# Tuning an antibody interface against a helix-turn-helix protein

The target is an HTH cro/C1-type domain-containing protein from Lentisphaerota.

Target sequence (residues carry no prefix): MSDNINIYMPAEVSRILADRARKLRLQYRMRQVTLSEKSGVPAISIRRFESTGMISLSSLLKIAGALNCLDKFLELFPPHEAGTMAELERVEGKKSRQRGTL

Starting antibody Fv (heavy chain H:, light chain L:, each numbered sequentially): VH: QVQLVQSGAEVKKPGASVKVSCRASGYTFTDYDISWVRQAPGQGLEWMGWIDPEQGIADYSQKLQGRVTMTTDTSTNTVYMELRTLQSDDTAVYYCARDEYDPKNPDDYNGMDVWGQGTTVTVSS VL: DVVMTQSPLSLPVTLGQPASISCRSSQSLLLNGRNNYLNWFQQGPGQSPRRLIYKASNRASGVPDRFSGSGSGTDFTLKISRVEAEDVGVYYCMQFYDYPLTFGGGTKVEIK

Folding the sequences together gives this model.
Amino acid sequence: MSDNINIYMPAEVSRILADRARKLRLQYRMRQVTLSEKSGVPAISIRRFESTGMISLSSLLKIAGALNCLDKFLELFPPHEAGTMAELERVEGKKSRQRGTL
Amino acid sequence: QVQLVQSGAEVKKPGASVKVSCRASGYTFTDYDISWVRQAPGQGLEWMGWIDPEQGIADYSQKLQGRVTMTTDTSTNTVYMELRTLQSDDTAVYYCARDEYDPKNPDDYNGMDVWGQGTTVTVSS
Amino acid sequence: DVVMTQSPLSLPVTLGQPASISCRSSQSLLLNGRNNYLNWFQQGPGQSPRRLIYKASNRASGVPDRFSGSGSGTDFTLKISRVEAEDVGVYYCMQFYDYPLTFGGGTKVEIK
């Protein structure tokens, strides 16, 4: 992970994802029509996505599934760890209690 | 009313270029791609490519790659198609058409729903 | 390229009678058993094309119900249940399953 903070606009992220999807499709030696048949997304829509970055979430997930990347989307918006903020503060309180009345 | 109005007829010599305009009205110009299709005299229809007017990104048929450029002017809601190095077999009527998307899935298409009136380009020596 | 073959090339019809136009593609246009990426257009004399049917069987807005589309995969049919004088012109099928988009050669409908 880079130490520098990159600020991306949503459209820039879309175009980066489109470029990465195209490169991965080509790495698998798939034609756009082949990815279309595998994903259920029309070839015309795949070509537009690869060119512009514009796509619905539903179609993007279908493409990701066909490219064996669907699990990567589950890393976005991770669920909270077990316990609430109140539980987290309670755990911190336990550490303080062990250190005494500091 | 959704409408595409094209520029007037053109007569060109071989080797010249032509630039045809297509002005859109009655809808949000940047929401729909524009395709270009040509029809040689007494012949059928040939798809040339399309442009996304929001991003100004175009995609061309491989046959015409290198000779065609599509651009937009969002201040006038206009798409331009330029065809360079004209030859006699480029004589045709040139149409712009709006690509309708599926209302239930906006990145799926239902095809060219509204067409311009056509622009006759004649290439003769 | 996907080759689209129409038949007949010329179709003389009698007013009020049915008409049928065939379109065959060199490969299936059916995506995952759901949609056929095939449209039908009408071009009247001296006019620009008009979309009649999209995705094989869906009638476009403003198109009379005497027009219907059917078929799937590689074989498609446009039907006019009762031909009217305004139906003259050339009819084209178009596939948009794969690039480049390709049209059939056309079927000229005329009143005899």

All structures here are modeled, and every verdict on binding is a prediction drawn from them, not a measurement.

## CDR-H3 and the flanking loops

The first candidate makes the swaps H:D107A and L:R34F in the starting design, our initial parent. H:D107 hydrogen-bonds to S56 and S59, packs against both and I55, and bonds to S45 through its backbone. L:R34 has no steady contact. The pair is predicted to bind worse, with no reliable pose. Losing the carboxylate that accepts the serine hydrogen bonds is the likelier cause.

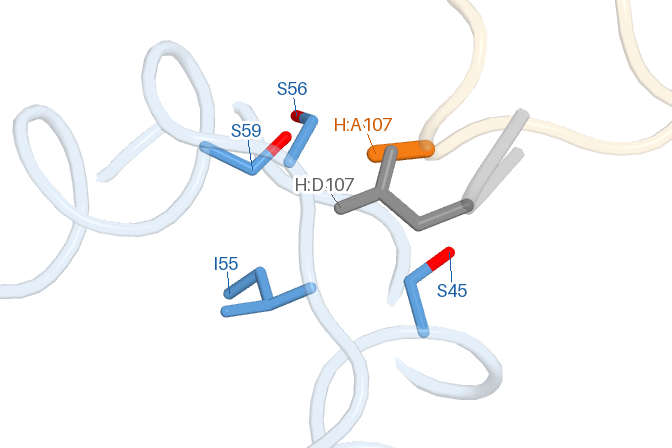
H:D107A near target S45, I55, S56 and S59, with the old side chain gray, the new one orange and target residues blue. These views use one predicted model apiece and draw its polar contacts as dashes; the discussion ignores those that don't recur across predictions.

H:D107V changes the same serine-binding aspartate, alongside L:L101I at a residue that only grazes I44. This candidate scores below the parent and has no trustworthy pose. Valine offers more packing surface than alanine, but it cannot bond to a hydroxyl either.

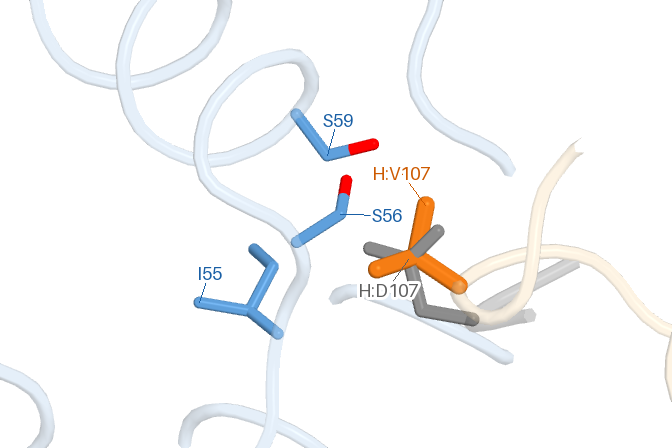
H:D107V overlaid on the parent's pose, near I55, S56 and S59.

Next come H:D33Y, H:Q55H, L:L31T and L:Y99V. In the parent, H:D33 forms a salt bridge with R48, and H:Q55 bonds to R15 and the T52 backbone. L:L31 rests on G40 and P42, and L:Y99 on I44 and R47. The set is computed to be unfavorable. With the pose uncertain and so many contacts altered, no single swap can be blamed.

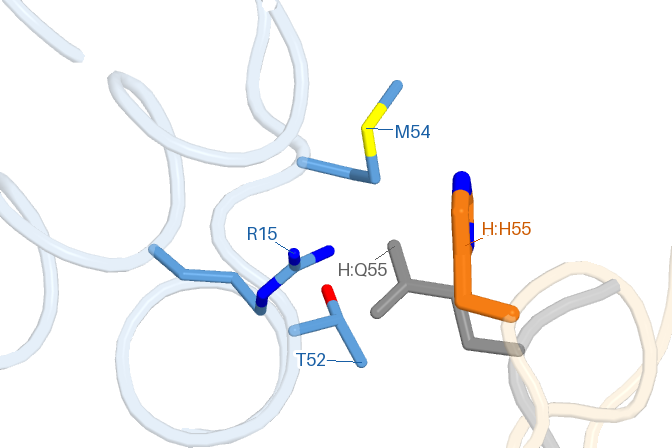
H:Q55H with target R15, T52 and M54.

H:D107N replaces the serine-binding carboxylate with an amide, accompanied by H:N105Y, L:N32L and L:Y97V. H:N105 brushes S59, L:N32 brushes E37, S39 and G40, and L:Y97 packs on V33 while bonding to E37. The candidate is expected to be a weaker binder, and its placement is unresolved. Asparagine keeps aspartate's shape without its charge, which may matter, though valine also gives up the hydroxyl that reaches E37.

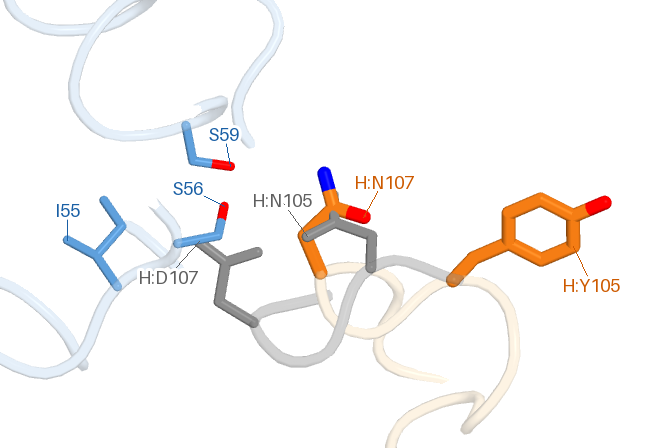
H:D107N and H:N105Y overlaid on the parent's pose, near I55, S56 and S59.

## The surface around R47 and R48

H:D52Y is a lone swap in CDR-H2, where the aspartate packs against T52. It scores far above the parent and takes its place. The tyrosine spreads across R48, S51 and T52, and H:Y101 now packs on R48 too, although H:Y109 leaves R48 and H:I57 leaves T52. An arginine has a long stem and a flat charged head, both good surfaces for a ring, and covering them probably explains the gain.

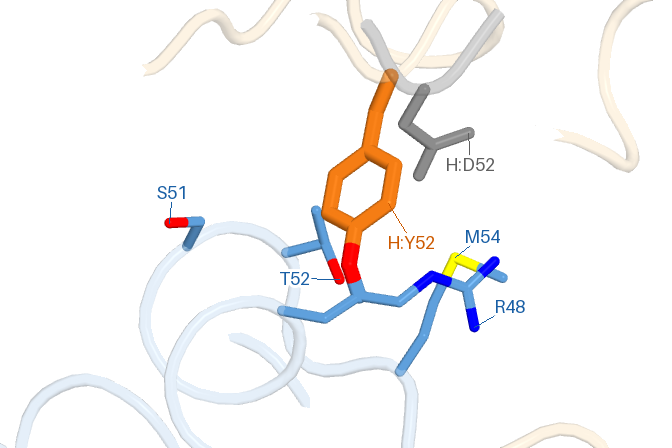
H:D52Y with target R48, S51, T52 and M54.

The next candidate combines H:D59L, H:Y101H, L:Y37R and L:D98E. H:D59 forms a salt bridge with R47, H:Y101 lies against R48, and L:Y37 against P42. L:D98 pairs with R31 and touches V33. Together the swaps are predicted to be very harmful, leaving no dependable pose. Removing an acid and adding an arginine plausibly suits this arginine-rich face poorly.

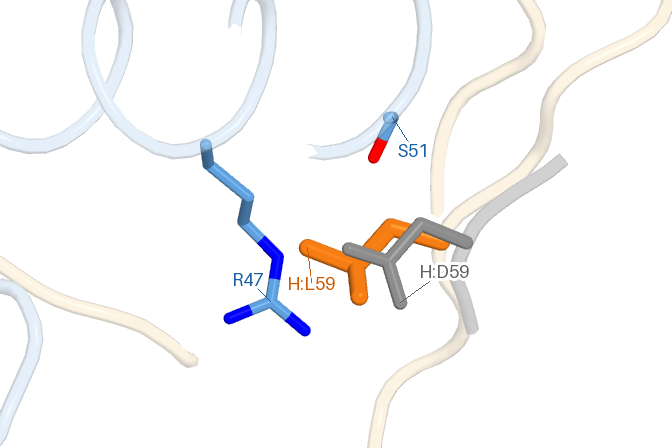
H:D59L overlaid on the parent's pose, near R47 and S51.

H:Y101W enlarges the ring on R48, while L:Y99A removes the ring on I44 and R47. The pair is predicted to bind better and becomes the parent. Tryptophan reaches S45 as well as R48, alanine still touches R47, and H:I57 regains T52. The broader indole may cover the helix better, or the alanine may relieve crowding; the two effects are not separated.

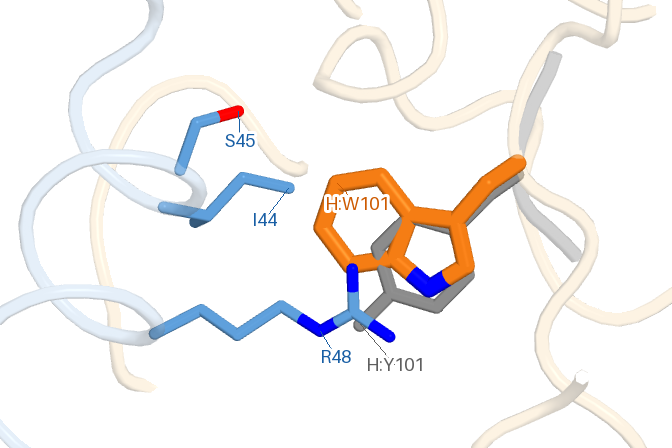
H:Y101W with target I44, S45 and R48.

H:Y52D and H:W101Y restore the starting residues at the two rings on R48. They come with H:Q55F, at a residue packing on T52, and L:F96N, at one packing on I44. The result scores far below the parent. H:D52 forms a salt bridge with R48 and H:F55 meets M54, but H:Y101 has no steady contact and L:N96 hardly reaches I44. The new charge pair apparently cannot make up for the lost packing.

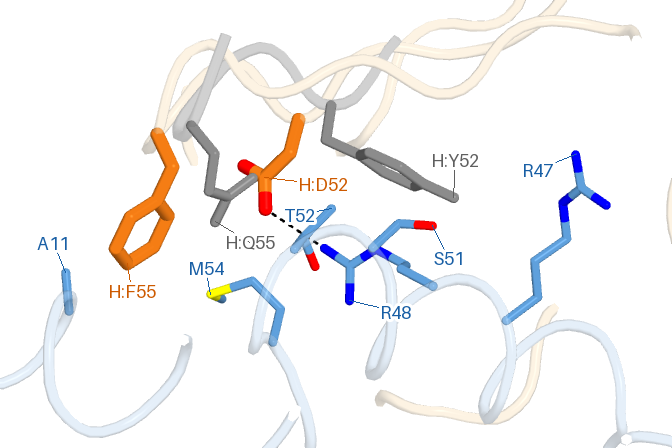
H:Y52D and H:Q55F with target A11, R47, R48, S51, T52 and M54.

H:D107S shortens the side chain bonded to S56 and S59, and L:L31Q alters a leucine now packed on E37 and P42. This candidate is expected to be a much weaker binder. H:S107 retains only the backbone bond to S45. L:Q31 stays on P42 and adds bonds to S36 and the V41 backbone, so the lost serine network looks like the main cost.

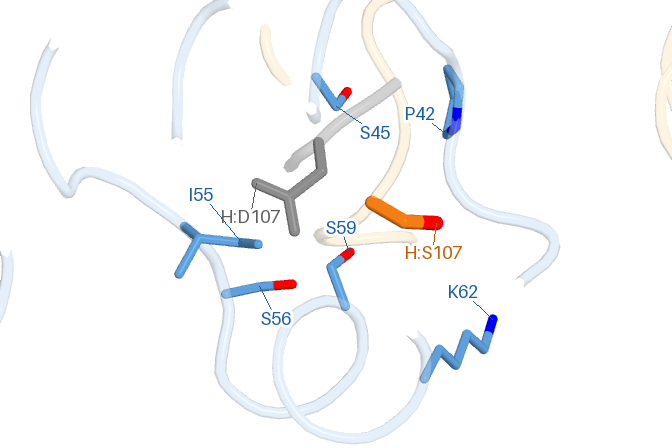
H:D107S with target P42, S45, I55, S56, S59 and K62.

Another candidate applies H:Y52D and H:W101Y to the rings on R48, L:A99Y to the alanine on R47, and H:P106Y to a proline that skims R48 and S56. It is computed to be strongly unfavorable. H:D52 touches only T52, and neither H:Y101 nor H:Y106 holds a contact. L:Y99 returns to I44 and R47, while H:W50 shifts from I44 to R48 and L:F96 loses I44. Poorer aromatic coverage of the helix is a likely reason.

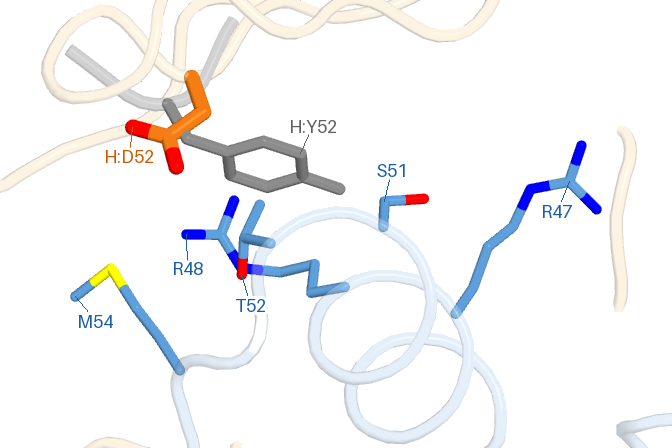
H:Y52D with target R47, R48, S51, T52 and M54.

The same reversions around the arginines, H:Y52D, H:W101Y and L:A99Y, now accompany L:N32G, at an asparagine bonded to the E37 backbone. Predicted binding is far worse than the parent's. H:D52 pairs with R48 and L:D98 with R31, but H:Y101 and L:G32 make no steady contact, and H:W50 and L:F96 again leave I44. Added salt bridges appear to be a poor trade for this packing.

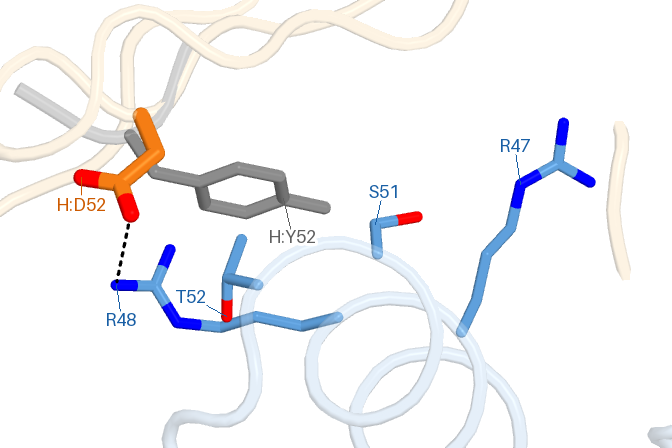
H:Y52D beside target R47, R48, S51 and T52.

## The light-chain rim and the CDR-H3 tip

H:D107Y puts a ring at the serine-binding position, together with L:L31K, L:Y37F and L:F96M. L:L31 packs on E37 and P42, L:Y37 on P42, and L:F96 on I44. The swaps are predicted to be very harmful, and no convincing pose emerges. Tyrosine may be too bulky for the aspartate's site, though the light-chain changes could contribute.

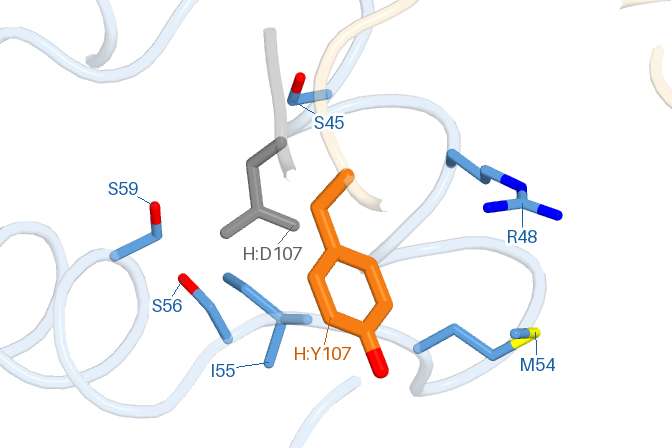
H:D107Y with target S45, R48, M54, I55, S56 and S59.

H:P53A and L:A60D change residues with no steady target contact. Joining them are H:P106V, at the proline skimming R48 and S56, and L:F96N, at the ring on I44. The candidate scores above the parent, and all four swaps carry forward. H:A53 and L:D60 remain out of contact, and L:N96 only grazes I44. The H:V106 backbone bonds to R48, while H:D107 takes over the R48 salt bridge from H:D33 and now bonds to S45 through its side chain. Removing proline may let the loop settle more closely, but no swap is tested alone.

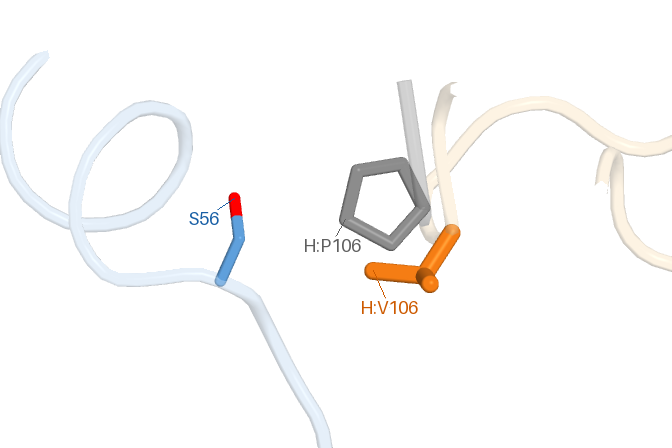
H:P106V near target S56.

H:W50D replaces a tryptophan packed on I44, and H:D107Y replaces the aspartate now linking S45, R48, S56 and S59. The pair is predicted to bind far worse. H:D50 finds a salt bridge with R47 and H:D33 recovers R48, but H:Y107 makes no steady contact and H:V106 loses its bond. The new charge pairs seem unable to replace both a polar anchor and a hydrophobic contact.

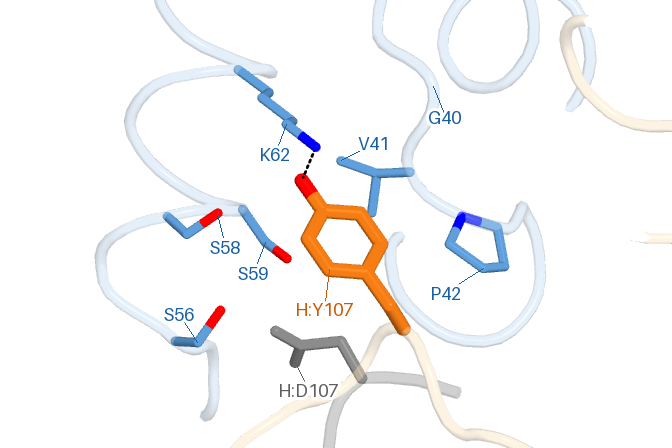
H:D107Y with target G40, V41, P42, S56, S58, S59 and K62.

The following candidate carries H:E54M, L:Y37M, L:N96I and L:A99Y. H:E54 and L:N96 lightly touch M54 and I44 respectively, while L:Y37 packs on P42 and L:A99 on R47. It is expected to be a much weaker binder. H:M54 and L:I96 stay marginal, and L:Y99 packs only on R47. L:M37 nearly loses P42, and L:L31 slips off E37. Proline packs well against aromatic rings, so losing L:Y37 may contribute, but the contacts do not fully explain so large a drop.

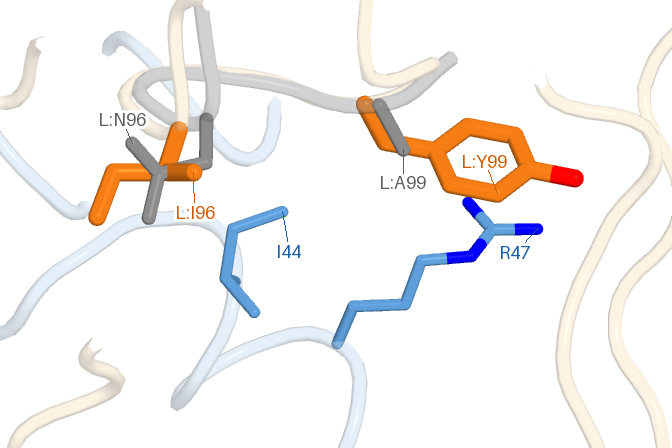
L:A99Y and L:N96I with target I44 and R47.

## CDR-H2 and the helix at S51 and T52

H:Y52E alone exchanges the ring on R48, S51 and T52 for a flexible acid. It scores below the parent. Glutamate packs on T52 and M54 without pairing with R48. H:D33 regains R48 and H:Q55 bonds to R15 and the T52 backbone, but H:V106 and H:D107 lose their links to R48. The ring may help hold that arginine where CDR-H3 can reach it.

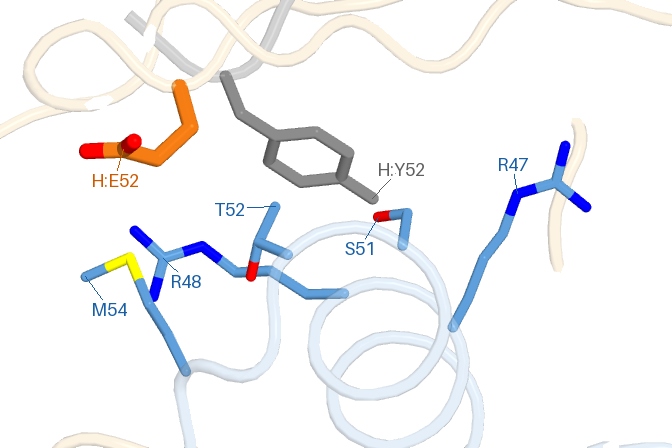
H:Y52E with target R47, R48, S51, T52 and M54.

H:Y52A and H:D107A trim the ring on R48 and the aspartate among the serines. Alongside them, H:I57P changes a residue packed on T52, and L:D98K one packed on V33. The combination is computed to be strongly unfavorable and yields no credible pose. Stripping both of R48's side-chain partners at these positions probably costs much, and a lysine near R31 may add repulsion.

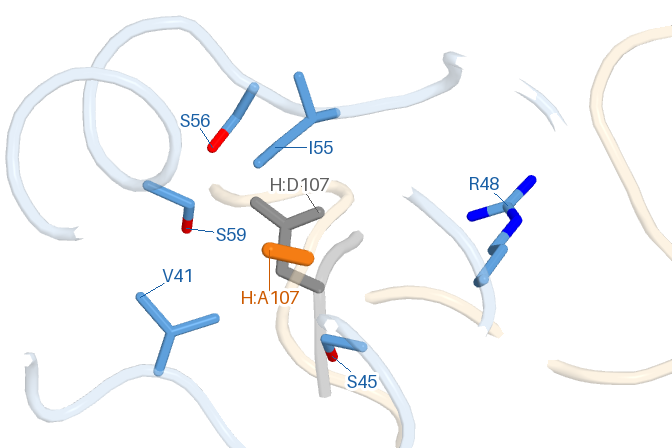
H:D107A with target V41, S45, R48, I55, S56 and S59.

H:Y52T places a small neutral residue where tyrosine covers R48, S51 and T52. This swap is predicted to be harmful. Threonine only brushes R48, T52 and M54, and H:V106 and H:D107 again release R48 as H:D33 picks it up. Since neutral and acidic replacements both fall short, the missing ring is a likelier explanation than charge.

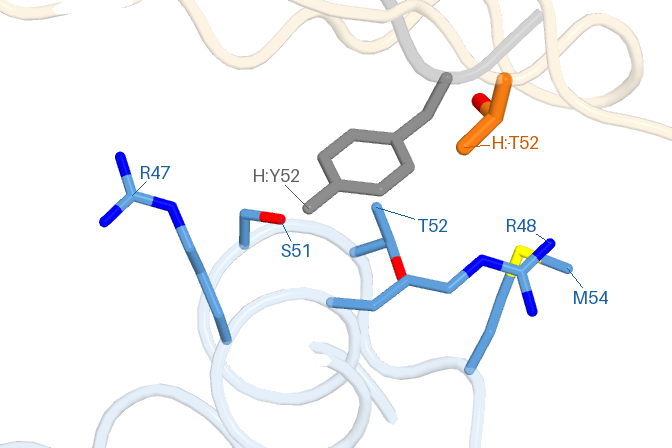
H:Y52T with target R47, R48, S51, T52 and M54.

## What this target wants from a binder

The best design carries H:D52Y, H:P53A, H:Y101W, H:P106V, L:A60D, L:F96N and L:Y99A. It is predicted to bind far better than the start, with a confidently modeled interface.

Final sequence: VH: QVQLVQSGAEVKKPGASVKVSCRASGYTFTDYDISWVRQAPGQGLEWMGWIYAEQGIADYSQKLQGRVTMTTDTSTNTVYMELRTLQSDDTAVYYCARDEWDPKNVDDYNGMDVWGQGTTVTVSS VL: DVVMTQSPLSLPVTLGQPASISCRSSQSLLLNGRNNYLNWFQQGPGQSPRRLIYKASNRDSGVPDRFSGSGSGTDFTLKISRVEAEDVGVYYCMQNYDAPLTFGGGTKVEIK

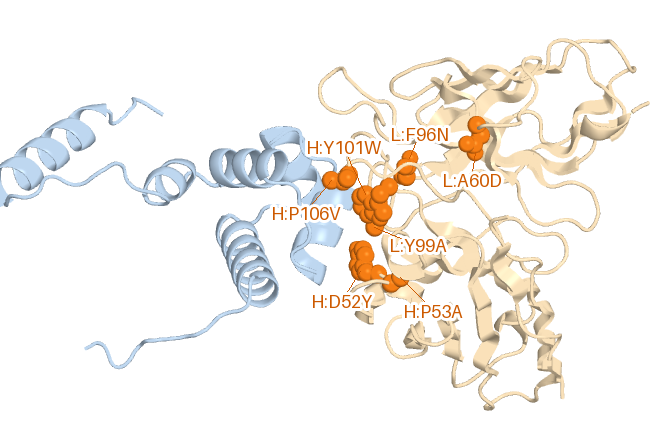
The whole final complex, with the target pale blue, the binder pale orange and side chains that differ from the start as orange spheres.

The predictions favor aromatic cover around R48. Tyrosine at H:52 has the firmest support, since single swaps test it directly. Tryptophan at H:101 covers I44, S45 and R48, although its gain comes jointly with alanine at L:99. They also favor aspartate at H:107, linking S45, S56, S59 and R48. Every candidate replacing it scores lower, though each has other swaps too. Valine at H:106 accompanies a backbone bond to R48.

With less direct evidence, the models favor keeping H:W50 and H:Y109 against I44, the acid H:D59 against R47, L:L31 and L:Y37 against P42, and L:Y97 against V33 and E37.

The changes to avoid, by these predictions, are shrinking H:52, replacing the H:107 carboxylate, and trading aromatic packing for salt bridges simply because the target presents arginines.